# Variants of a minibinder against transcription elongation factor GreA

Target, GreA: MSEQPIYLTREGYQKLLEELEYLRTVRRQEVAKRLNLAMDEGNYDENAEYEAAKIEQAFVEGRIMTLESMLRRAVIIEETTGPKTFVTLGSWVTIQEEGSSTPERYQVVGSAEADPVRGRISNESPLGQALLGRQVGDVITVNAPDGVLRFRILRIE

Starting binder: PTRPQRLYRRLQRKFRLFGAPFPDIDVKKIKTLQELVDVLAAQIERDNAEHGLMNELELKVALDVLQAGLEEAEAEGDDADDEDDDQ

All structures and binding outcomes described here were predicted by computation, and none was measured in an experiment.

## The edge of helix 3, helix 1 and the adjoining loop

The first design swapped D to E at position 64, in the binder's helix 3, and left predicted binding about the same. Both acids only grazed target V117, so the extra length added little. The starting binder remained the baseline, the best design so far, on which each swap was made and against which it was judged.

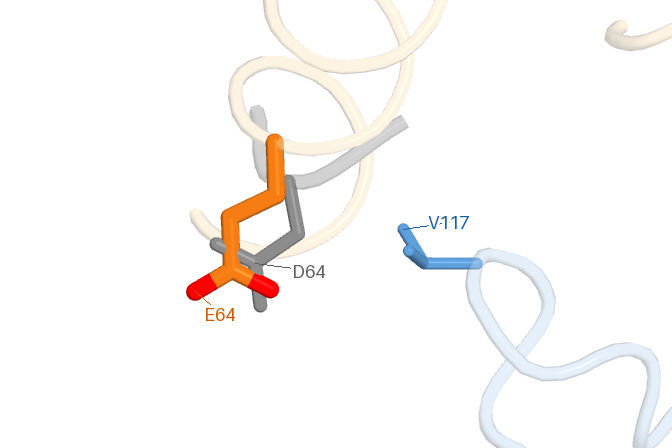
D to E at position 64 near target V117, with the old side chain gray, the new one orange and the target residue blue. Each close-up shows one of several predicted models, with close polar atoms joined by dashes; the description keeps to bonds found in a majority of the models.

Swapping R to L at position 13, in helix 1, was predicted to weaken binding greatly. The arginine had formed salt bridges with target E97 and E104 and rested against F151. The variant could not be placed reliably on the target, plausibly because leucine has no charge to pair with those acids.

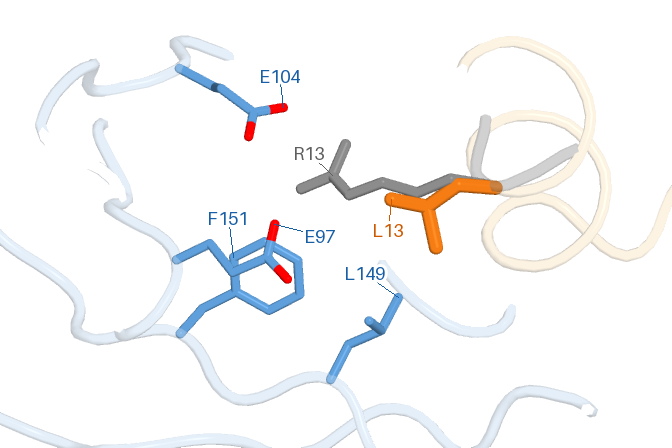
R to L at position 13, laid onto the earlier design's pose, with target E97, E104, L149 and F151.

A design with R to H at position 13 also fell far short of the baseline in silico, and its placement was again uncertain. Histidine is shorter than arginine and mostly uncharged at neutral pH. Together, these swaps suggested a need for a long, positive side chain, and binder R13 stayed.

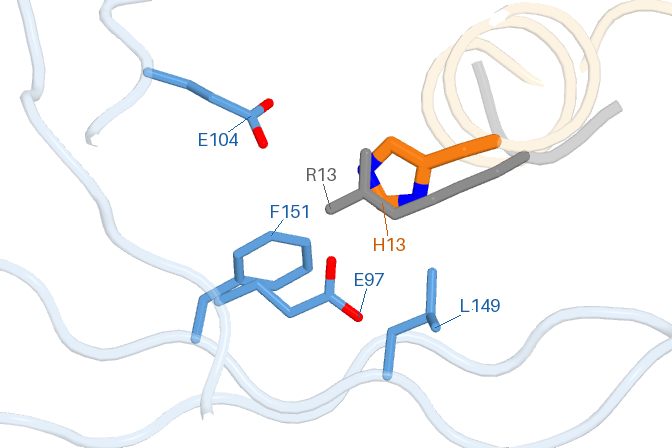
R to H at position 13, with target E97, E104, L149 and F151.

In the loop after helix 1, G to Y at position 19 was predicted to diminish binding sharply. The glycine had only brushed target P126, and the variant had no dependable bound structure. A ring may have crowded the site, or the loop may have needed a backbone shape that glycine adopts more easily.

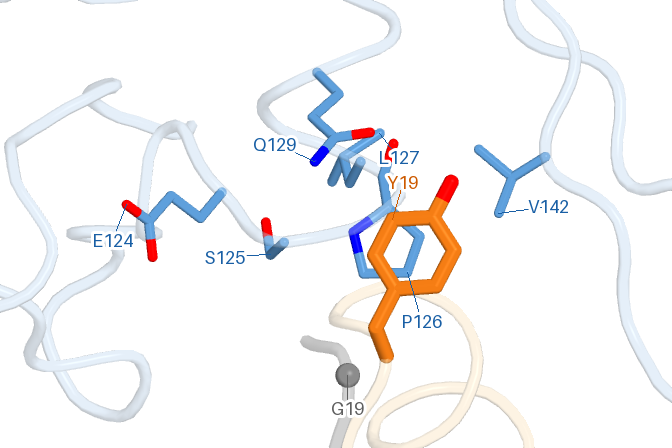
G to Y at position 19, laid onto the earlier design's pose, with target P126 and nearby residues.

## Helix 3 and the target loop around P116

The swap of V to N at position 61, in helix 3, was predicted to boost binding greatly. Valine had leaned on target P116; asparagine kept that contact and added a hydrogen bond to the backbone of target A114. Binder L57 also came to rest on target A112. The amide probably anchored the helix by satisfying a polar group in the target loop. This design became the baseline.

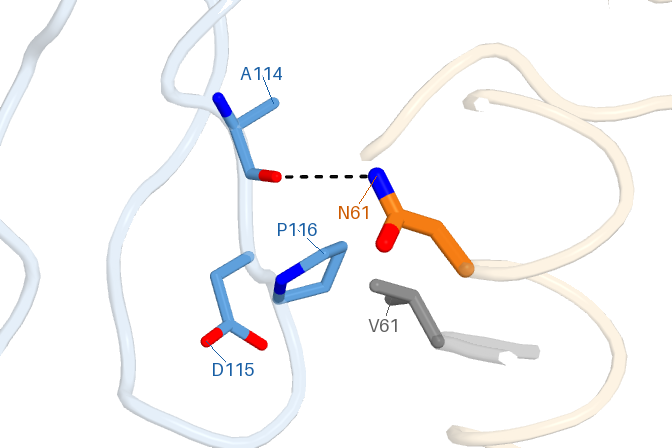
V to N at position 61, with target A114, D115 and P116.

With N to M at position 61, the next design underperformed the new baseline in silico by a wide margin. Methionine lay against target A114 and P116, but the hydrogen bond vanished, as did the contact between binder L57 and target A112. Since valine and methionine both trailed asparagine, the polar bond seemed to matter more than hydrophobic bulk.

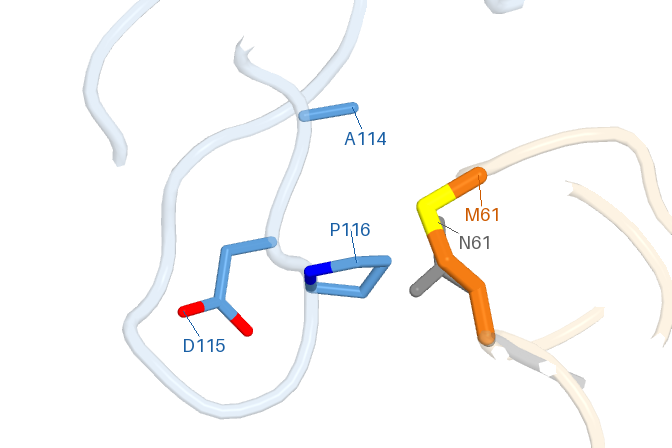
N to M at position 61, with target A114, D115 and P116.

One helical turn along, V to L at position 65 made little difference to predicted binding. Leucine reached target V117 as well as valine's partner, P116. Elsewhere, binder Q12 met target P145, while binder R13 gained target L149 but lost F151 and its salt bridge to E104. These shifts may have cancelled out, and valine was kept.

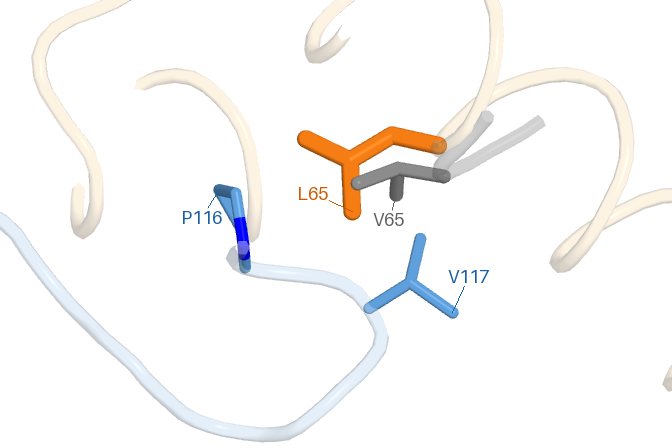
V to L at position 65, with target P116 and V117.

## The end of helix 1 and the hydrophobic patch

Changing L to V at position 17, in helix 1, was predicted to weaken binding severely. Leucine had nestled among target L127, V142, L149 and F151. Valine preserved the backbone-to-backbone hydrogen bond with L127 but touched that residue alone, apparently too short to fill the patch.

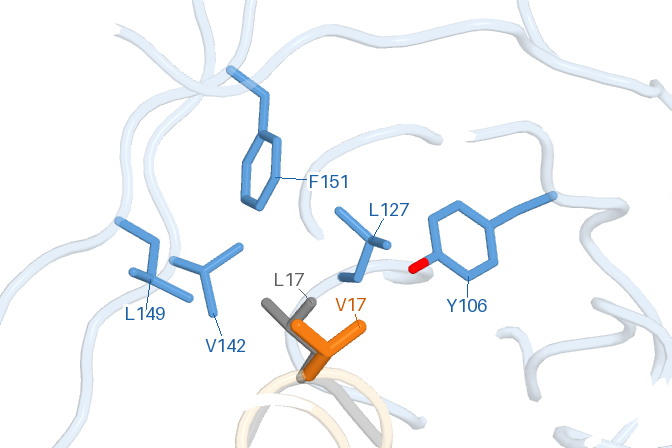
L to V at position 17, with target Y106, L127, V142, L149 and F151.

The design carrying G to M at position 19 heavily underperformed in silico. Methionine settled against target P126, which glycine had hardly reached, so the contacts did not explain the loss. Taken with the tyrosine result, it suggested that the loop depended on glycine's small size or backbone freedom.

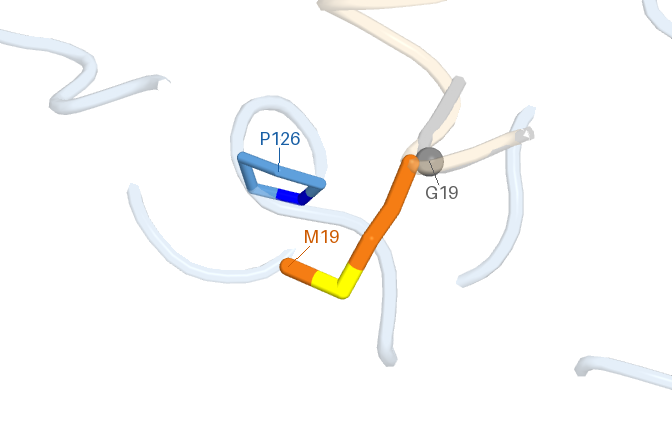
G to M at position 19 beside target P126, with the old binder laid onto the new pose.

Predicted binding diminished with L to M at position 17. Methionine retained the backbone hydrogen bond and the contacts with target L127, L149 and F151, but traded V142 for Y106. The loss was clear, though smaller than with valine. Methionine probably supplied the reach without leucine's branched fit, and binder L17 stayed.

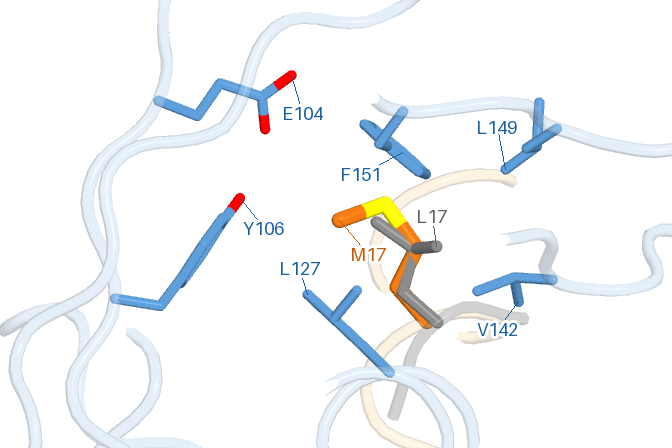
L to M at position 17, with target E104, Y106, L127, V142, L149 and F151.

## The periphery of helix 3 and the tail

Swapping L to A at position 66, in helix 3, left predicted binding essentially unchanged. Neither side chain had a lasting contact with the target. Binder Q12 picked up target P145 without evident benefit, and the swap was not carried forward.

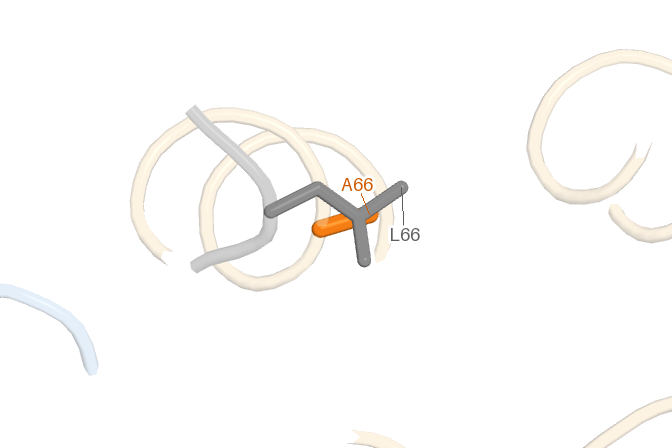
L to A at position 66, with no target residue close enough to draw.

At the binder's C terminus, Q to S at position 87 roughly matched the baseline in silico. Neither polar residue engaged the target consistently, which likely explained the indifference. Glutamine remained.

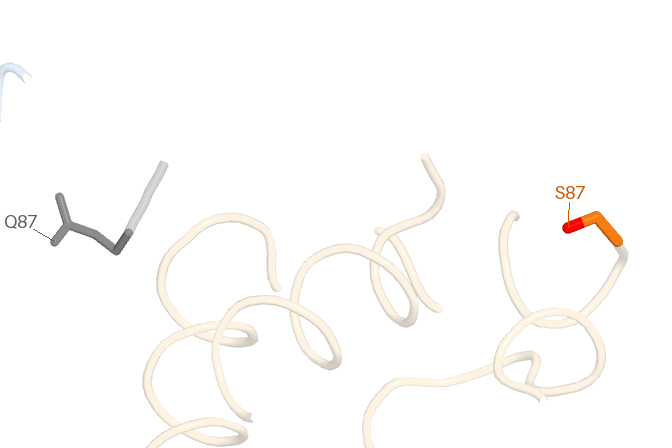
Q to S at position 87, with the old binder laid onto the new pose and no target residue near enough to draw.

The swap of D to E at position 64, now made alongside binder N61, again had little predicted effect. Aspartate had skimmed target V117, whereas glutamate approached the similarly negative target D115. Any repulsion appeared minor, and the baseline held.

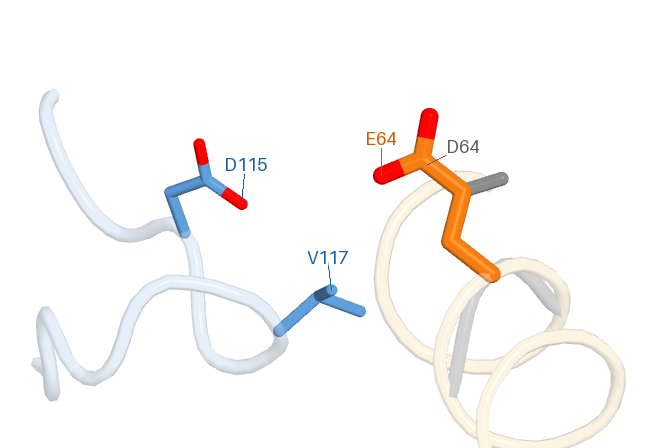
D to E at position 64 near target D115 and V117, with the old binder laid onto the new pose.

## Around target P116 and P145

In the binder's loop, A to Y at position 20 was predicted to strengthen binding. Alanine had made no persistent contact, but tyrosine reached target P116, joining binder F18, N61 and V65 around it. Aromatic rings sit well against proline rings, a likely source of the gain. This design became the baseline.

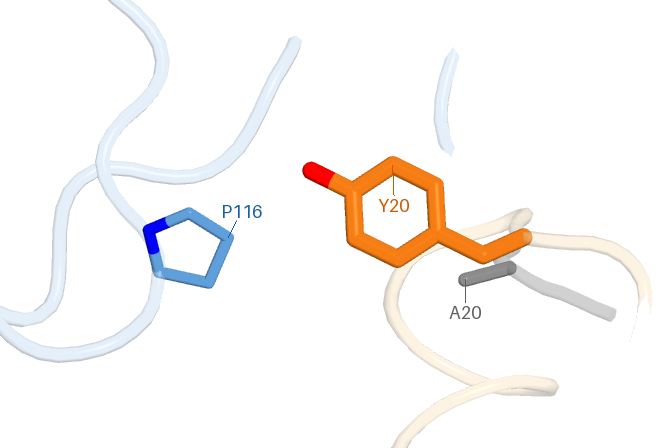
A to Y at position 20, with target P116.

A design with R to V at position 16, in helix 1, performed on a par with that baseline in silico. Arginine had hydrogen-bonded to the backbone of target N143 and lain along N143 and A144. Valine touched target A144 and P145 instead, perhaps offsetting the lost bond with nonpolar contact. Arginine was retained.

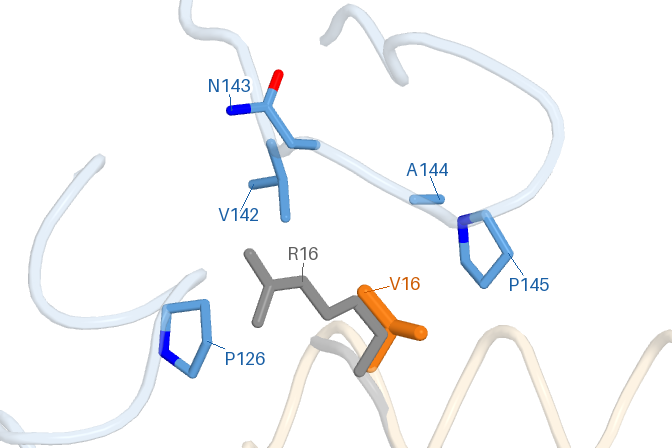
R to V at position 16, with target P126 and V142 through P145.

Reversing a charge, D to K at position 64, neither boosted nor diminished predicted binding appreciably. In place of aspartate's glancing contact with target V117, lysine formed a salt bridge with target D115. Water may have screened charges at this edge, which would also fit the glutamate results. The swap was not kept.

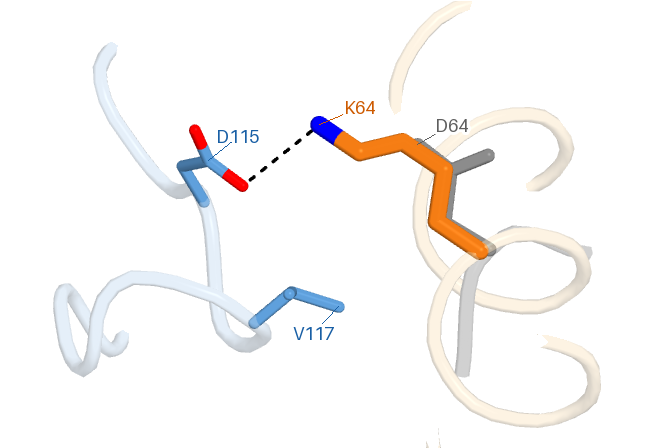
D to K at position 64, with target D115 and V117.

Predicted binding held steady with Y to F at position 20. Phenylalanine rested on target P116 as tyrosine had, implying that the ring mattered more than the hydroxyl. Tyrosine stayed.

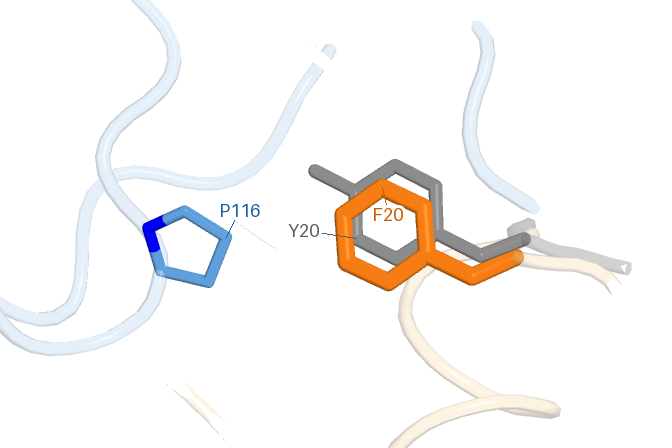
Y to F at position 20, with target P116.

## The interface as a whole

The best design combined V to N at position 61 with A to Y at position 20. It far outperformed the starting binder in silico, and its interface was modelled with confidence.

Best design: PTRPQRLYRRLQRKFRLFGYPFPDIDVKKIKTLQELVDVLAAQIERDNAEHGLMNELELKNALDVLQAGLEEAEAEGDDADDEDDDQ

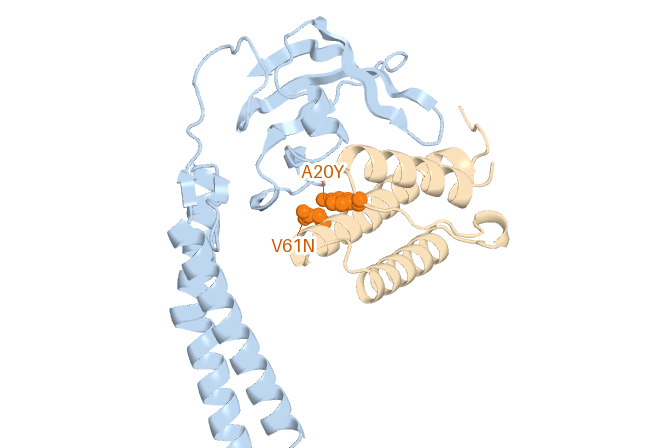
The whole final complex, with the target pale blue, the binder pale orange and side chains that differ from the start as orange spheres.

The predictions favored a binder that held two areas of GreA. In helix 1, they called for arginine at position 13 to pair with target E97, and leucine at position 17 to fill the patch formed by target L127, V142, L149 and F151. Around target P116, they favored asparagine at position 61, bonded to the backbone of target A114, and an aromatic ring at position 20. Binder F18 lay against target Y106, P116 and I121, although no swap tested its importance.

The swaps to avoid, by these predictions, were leucine or histidine at binder position 13, valine or methionine at 17, bulky replacements for glycine at 19, and hydrophobic side chains at 61. Binder positions 16, 64, 65, 66 and 87 tolerated the swaps tried, but none of them, even one that added a salt bridge, clearly improved predicted binding.